Redesigning a Minibinder Against a GP-PDE Domain, One Variant at a Time

The target was a GP-PDE domain-containing protein from Spirurina, and the chain modelled may be one domain of it: MFCKTWIFFFIFIHEILNAKKFFDGFHVGGHRGSPLVVPENTIESFKEALSSKMDLVEFDLALSKDGVAVIMHDDNLLRTCGVDGLVSSFTLEELAKHDAGRTFYRDRADKIECKIPTLKEVVEFCKTNKLRMLFDVKDGSLKMVSQIVEIIKEDDLFDQVIVSSFFPWVSYAVKKAEPRILTGITWRSYFFSYTDLDNCVKRFSGLIHYAAVLVDIINMKLLLSILPKFLGVEMMLTHEQEISGALVDRMKKQGIQVVAWTVNNKAQMMYYLDVLKVSCL
The binder was a 67-residue minibinder, which began as: MSDDDESDEELEARLLPIVDAQAANGSLDYNPMVIIDPDATPEDAAEQVRVARFLRELRERKRAELA

In silico complex, binder last:
Amino acid sequence: MFCKTWIFFFIFIHEILNAKKFFDGFHVGGHRGSPLVVPENTIESFKEALSSKMDLVEFDLALSKDGVAVIMHDDNLLRTCGVDGLVSSFTLEELAKHDAGRTFYRDRADKIECKIPTLKEVVEFCKTNKLRMLFDVKDGSLKMVSQIVEIIKEDDLFDQVIVSSFFPWVSYAVKKAEPRILTGITWRSYFFSYTDLDNCVKRFSGLIHYAAVLVDIINMKLLLSILPKFLGVEMMLTHEQEISGALVDRMKKQGIQVVAWTVNNKAQMMYYLDVLKVSCL
Amino acid sequence: MSDDDESDEELEARLLPIVDAQAANGSLDYNPMVIIDPDATPEDAAEQVRVARFLRELRERKRAELA
């Protein structure tokens, strides 16, 4: 136990990989596929993103009760499937009975039933279609990390997958388990202290809220200095409002790619491109 | 009106200064990525895809000119 913790800190300082092949060209990715057209985080959504000529898909990983990696953003099935229950409380067989398109199609006579896919199913789809993948991971458990490492290794997907998390220990765990895997840090201002993008809904109450704010401030200072190098991440997956010329310059000097989430329209995209122009002087 | 009415020539005119600046400061090899908003309309998403593809083509041409 104690030796593992000490070795863990020693290994944190890891060489940032050359991610040029993954980022070659300028890419646009579908957040959970194409969720305005078809249900989010489904094979149907990834097919739609592919047919719309997107270069990659982003999707969210979760664990079933029996430890199988599946694709779902929320911890609870309520928002997408209309079922009040945690993903982690259902076996894979039980999850197969739920319709991930239920809420999306609710009022439509032509409702199409959509399955909650497994990680394996989505990776096979993307591999076959040469679609790049961004794994959004909250769970740093051995069950999750081992499945991520195994699937990337088995199909030699090191140039086609990047694994990102809001939680530095998750990105660390993936990189430590397999240093060849490209990793990133997802961040926005005050992620640990607030649940929303406008910082209006506190995540915690009382003194814990102020501790969470302190964590956010420290995390931001570390992300702008030593933490990306310490974790060995190749990407800073940055909320679009936090992107500035100073951020891009700092990350570029470290060999770290800044990726915007999320860009709503062409005007926002052109602004982001202008920021990249200035920051590279 | 919508930016969707922008011709290829108009889009090129907007993108070329960006590409030229990137060439001048050595950032043609810095290839960032954009994750499209889940609330973006199909039309806005398609326009972002068009911009990205056109930008890639212009940057490749610029890299070839410098080689």

All structures here were computed, and wherever this text speaks of better or worse binding, it reports a computer's prediction, not a measurement.

The site on the target combined greasy and polar surface. Target residues F23, F26, V28, V259, V263, M269, Y272 and L273 offered nonpolar contacts, while K252, K266 and K277 brought positive charge, and T262, N264 and Q257 offered hydrogen bonds. In the starting model, binder strand 33–36 paired with target backbone at G29, A260 and V263. The binder's first helix lay near M270, L273 and K277, and its second near K266, M269 and F26. Binder E6 and E47 formed salt bridges with target K266. Each variant below was built on the best design so far, called the parent.

The first variant carried two replacements, P to F at position 32 and D to I at position 37. In the parent, P32 packed on target F26, Y272 and L276, and D37 hydrogen-bonded to T262 and packed on N264. Together the replacements appeared to have almost no effect on predicted binding, and the parent was kept. F32 now packed on I243, A260, Y272 and L276, while I37 touched H31, T262 and N264. One plausible reading is that new nonpolar contact offset the lost side-chain hydrogen bond to T262.

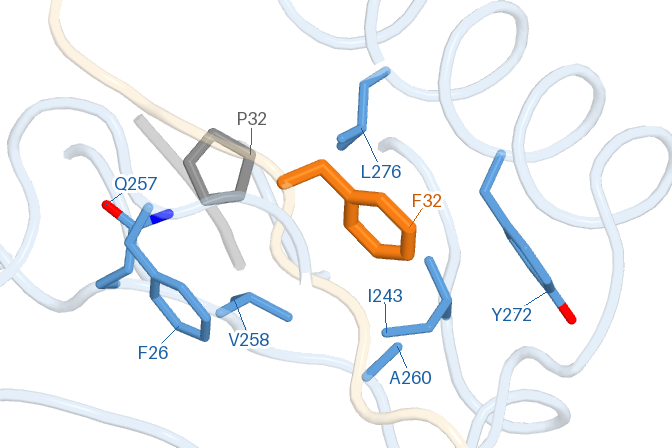
Close-up of P to F at position 32, with the old side chain gray, the new one orange and target residues blue, including F26, A260, Y272 and L276. Here and below, any dashes link polar atoms that lie close in one sampled model; some don't hold up in repeat predictions, and the text doesn't count them.

The next variant combined I to A at position 18 with A to F at position 52, both on the binder's helices. I18 had packed on target L273 and K277, and A52 on F26 and V28. With the starting design as reference, predicted affinity decreased, and the parent stayed. The model gave no reliable placement, so new contacts cannot be described. Lost nonpolar contact at 18 or excess bulk at 52 could each be responsible, but the pair was not separated.

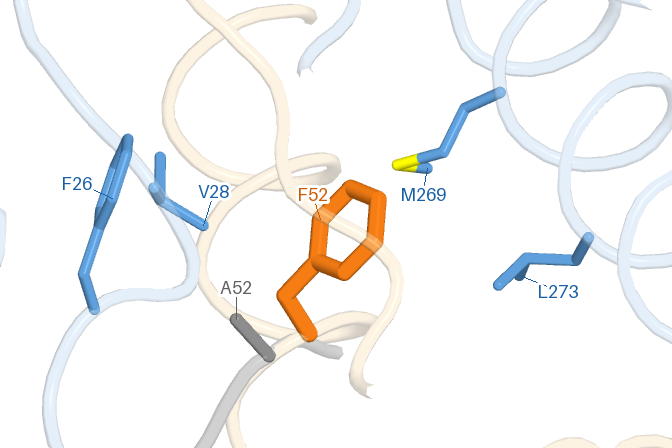
Close-up of A to F at position 52, near target F26, V28, M269 and L273.

Three replacements came next: N to S at position 25, D to T at position 37 and Q to I at position 48. The N25 side chain had hydrogen-bonded to the backbone of target K277 and C280, D37 had bonded to T262, and Q48 had bonded to the backbone of V263. What the trio did to predicted binding was strengthen it, and this variant became the parent. S25 made only slight contact, and T37 bonded to N264. I48 packed on V28, V263, N264, N265 and M269, so added nonpolar contact there may have helped, though no single replacement can be credited.

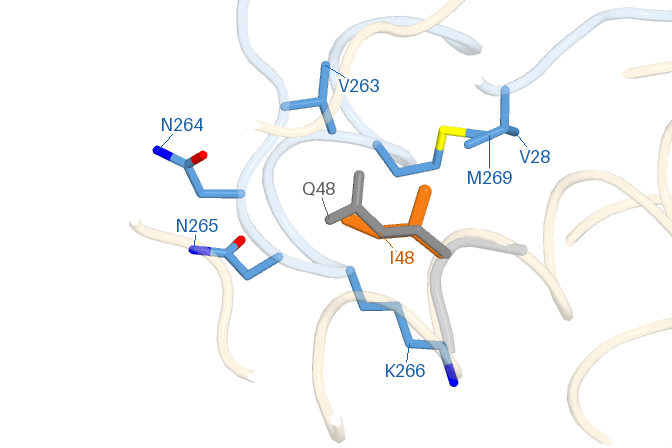
Close-up of Q to I at position 48, beside target V28, V263, N264, N265 and M269.

A single replacement followed, P to D at position 38, in the loop after the binder's strand. P38 had packed on target H31 and P35. The predicted affinity class was improved, and the variant became the parent. D38 hydrogen-bonded to T262 and N264 and still packed on H31. The likely reason is that a polar, charged side chain could bond with these polar neighbors where proline could not.

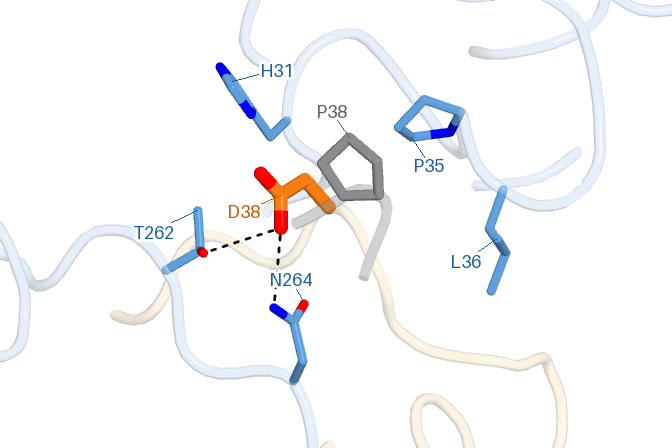
Close-up of P to D at position 38, near target H31, P35, T262 and N264.

The next variant had four replacements: D to G at position 29, N to L at position 31, M to K at position 33, and T back to D at position 37. D29 had no steady contact, N31 used its backbone to bond to target Q257, M33 packed on A260, Y272 and L276, and T37 made backbone bonds to G29 and H31. The set appeared to improve predicted binding and was carried forward. G29 now made a backbone bond to Q257, L31 touched little, and D37 bonded to T262 and N264. K33 bonded to Q257 while packing on F23, F26 and V259. Lysine's long chain and charged end may suit that mixed surface, but the four effects were not isolated.

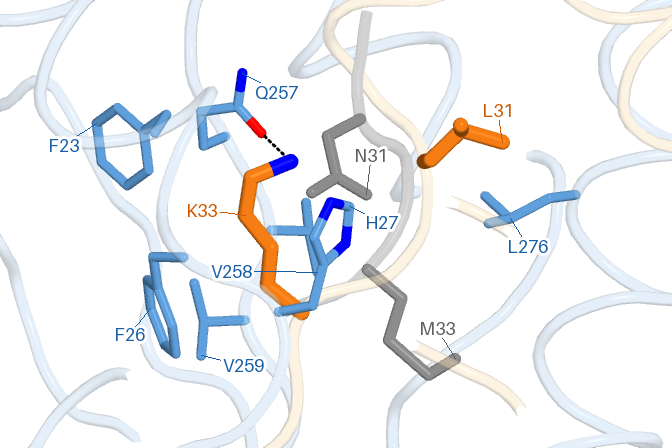
Close-up of M to K at position 33 and N to L at position 31, near target F23, F26, Q257 and V259.

Then came P to V at position 17, on the first helix, where P17 had only grazed target K277. Against the parent, predicted affinity decreased, so the parent was retained. V17 grazed K277 just as before. Elsewhere, G29 and K33 lost their hydrogen bonds to Q257, while Y30 gained contacts with V248 and I256. The contacts at position 17 itself do not explain the result.

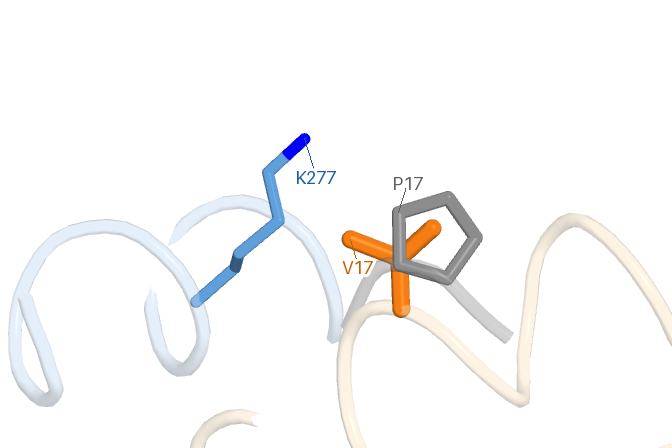
Close-up of P to V at position 17, beside target K277.

Another four-part variant joined A to D at position 21, V to M at position 34, D to Y at position 38 and I to N at position 48. A21 had barely reached target C280, V34 packed on V28, V263, M269 and Y272, D38 packed on P35, and I48 sat against V28, V263 and M269. What this set did to predicted binding was weaken it greatly, and the parent stayed. M34 kept its predecessor's contacts, and Y38 moved to S34. N48 bonded to the backbone of V263 but lost packing on V28 and V263, a possible contributor among four changes.

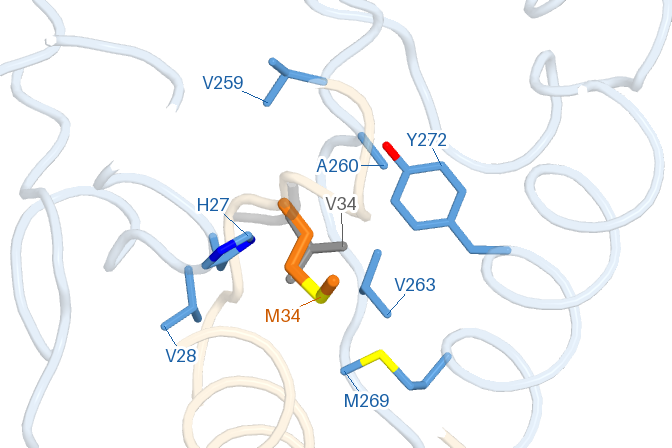
Close-up of V to M at position 34, near target V28, V263, M269 and Y272.

The following variant paired I to V at position 18 with K to F at position 33. I18 had packed on target L273 and K277, and K33 had combined packing on F23, F26 and V259 with a hydrogen bond to Q257. The predicted affinity class was badly compromised, and the parent was kept. V18 held the same contacts as I18. F33 packed on the same residues and on H27, but lost the bond to Q257. Losing that polar contact is a plausible cause, although the two replacements were tested together.

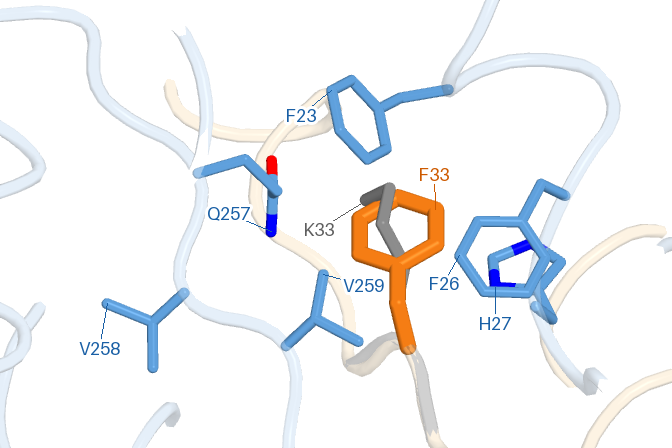
Close-up of K to F at position 33, near target F23, F26, H27, Q257 and V259.

Next was Y to N at position 30, alone, in the loop before the strand. Y30 had packed on target K252 and Q257. The replacement appeared to impair predicted binding, and the parent remained. N30 only grazed K252, Q257 and L276. Asparagine is smaller and lacks the aromatic ring, which probably left less contact with this patch.

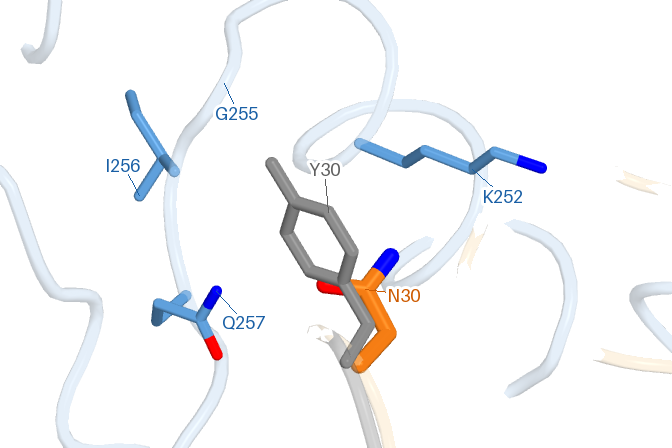
Close-up of Y to N at position 30, near target K252, G255, I256 and Q257.

Position 33 was then changed alone, from K to L. K33 still held its bond to target Q257 and its packing on F23, F26 and V259. Relative to the parent, predicted affinity fell sharply, and the parent was kept. L33 retained the packing and added H27, yet had no hydrogen bond to Q257. As with phenylalanine, greasy contact seemingly did not make up for the missing polar end.

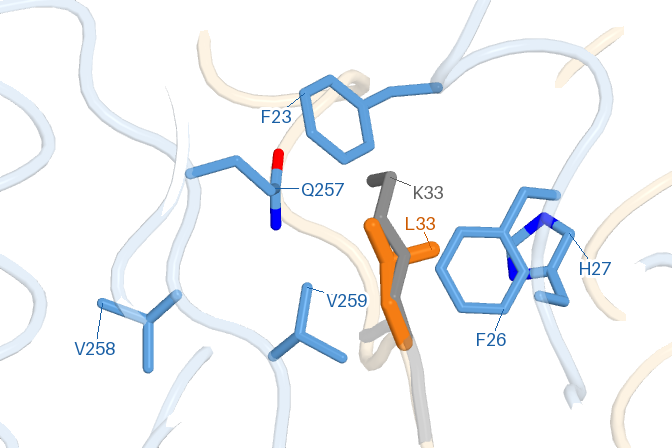
Close-up of K to L at position 33, near target F23, F26, H27, Q257 and V259.

Two replacements followed, Q to H at position 22 and P to G at position 32. Q22 had packed on target C280. P32 had packed on Y272, L273 and L276, with a backbone bond to H27. What the pair did to predicted binding was strengthen it, and the variant became the parent. H22 still packed on C280, and G32 kept the backbone bond but lost the packing. Modest contacts appeared elsewhere, such as V51 on M270, but they do not clearly explain the gain.

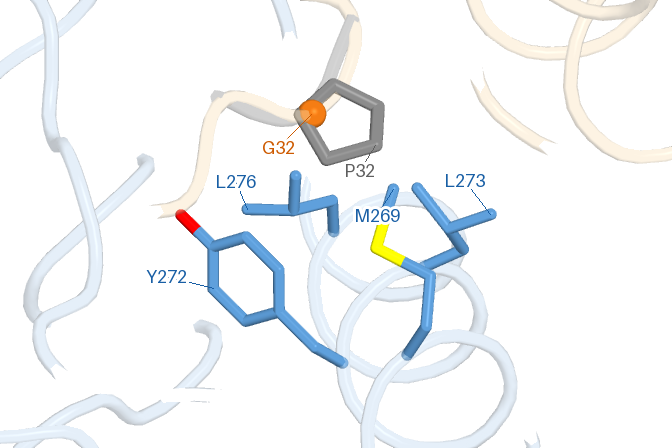
Close-up of P to G at position 32, near target M269, Y272, L273 and L276.

The next variant put K for L at position 15 and S for I at position 48. L15 had packed on target M270, and I48 on V28, V263, N264, N265 and M269. The predicted affinity class was severely compromised, and the parent stayed. No trustworthy placement emerged to show new contacts. Both replacements exchanged nonpolar side chains for polar ones beside largely nonpolar neighbors, a reasonable but unseparated explanation.

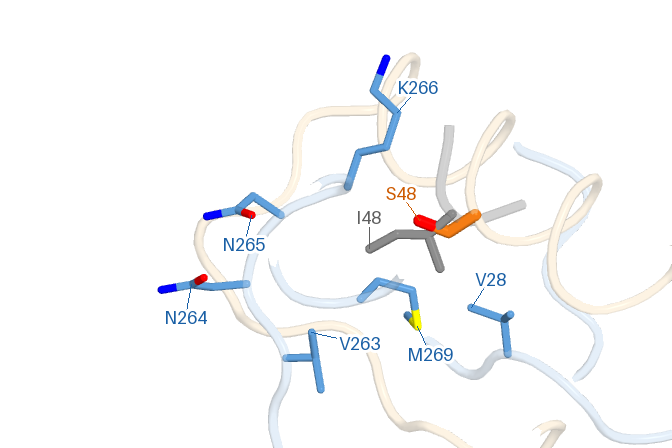
Close-up of I to S at position 48, near target V28, V263, N264, N265 and M269.

Then G to P at position 29 was combined with A to E at position 52. G29 had made a backbone bond to target Q257, and A52 had packed on H27. The pair appeared to impair predicted binding strongly, and the parent was retained. P29 barely met Q257, and G32 lost its backbone bond to H27. E52 gained a hydrogen bond to H27 and packing on V28 and M269. The lost backbone bonds may have outweighed those gains.

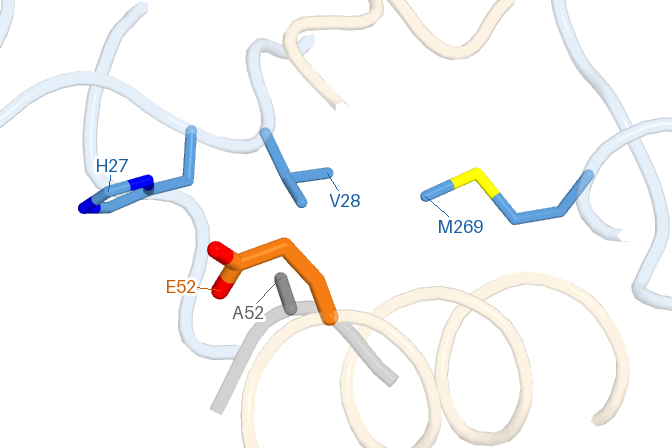
Close-up of A to E at position 52, near target H27, V28 and M269.

The last variant held A to V at position 21, P to D at position 42 and R to Y at position 56. A21 had grazed target K277 and C280, P42 had grazed L36 and V37, and R56 had packed on H27. Relative to the parent, predicted affinity decreased greatly, and the parent stood. The model found no dependable placement, so the contacts cannot say which replacement mattered.

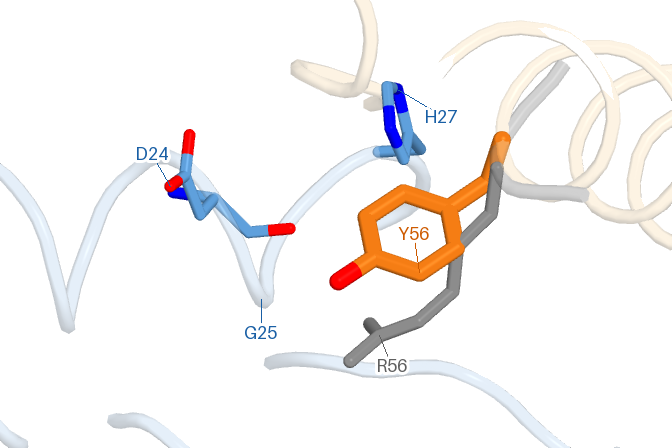
Close-up of R to Y at position 56, laid onto the earlier design's pose, near target D24, G25 and H27.

The best design overall was therefore the variant with H22 and G32, predicted to bind far better than the starting design: MSDDDESDEELEARLLPIVDAHAASGSLGYLGKVIIDDDATPEDAAEIVRVARFLRELRERKRAELA

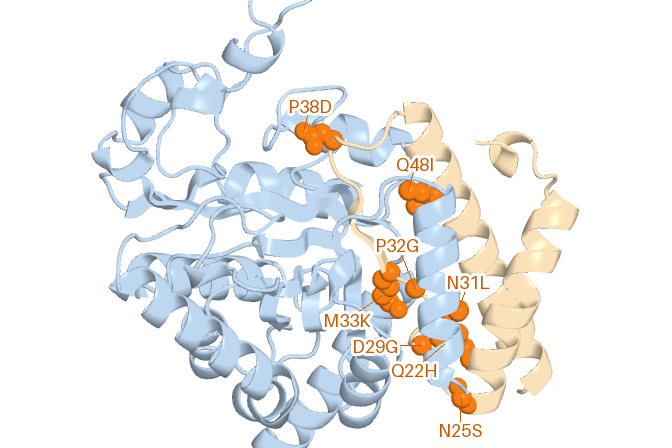
The whole final complex, with the target pale blue, the binder pale orange, and side chains that differ from the start shown as orange spheres.

What did this target want from a binder, as far as the predictions can tell? The clearest lesson concerned position 33, where they favored lysine, which can pack on F23, F26 and V259 and also bond to Q257. Leucine alone was much worse, and phenylalanine, tested with another change, was too. Position 30 favored tyrosine's broad aromatic ring over asparagine. Position 38 favored aspartate over proline, while tyrosine there appeared only in a losing set.

Other lessons are less certain because edits came together. Position 48 seems to want a nonpolar side chain against V28, V263 and M269: isoleucine arrived in a winning set, and asparagine and serine each came in sets that did far worse. Glycine at 29 and 32 appeared in winning sets, and proline at 29 in a losing one. Position 37 remains open, since aspartate, threonine and isoleucine all appeared in sets that held or gained ground. On the helices, the predictions give no support for changing I18, A21 or A52, as every set that altered them lost. The final model also kept E6 and E47 in salt bridges with K266, and the strand's backbone pairing with G29, H31, A260 and V263. Those features were never tested directly, but opposite charge near K266 is sensible chemistry to preserve.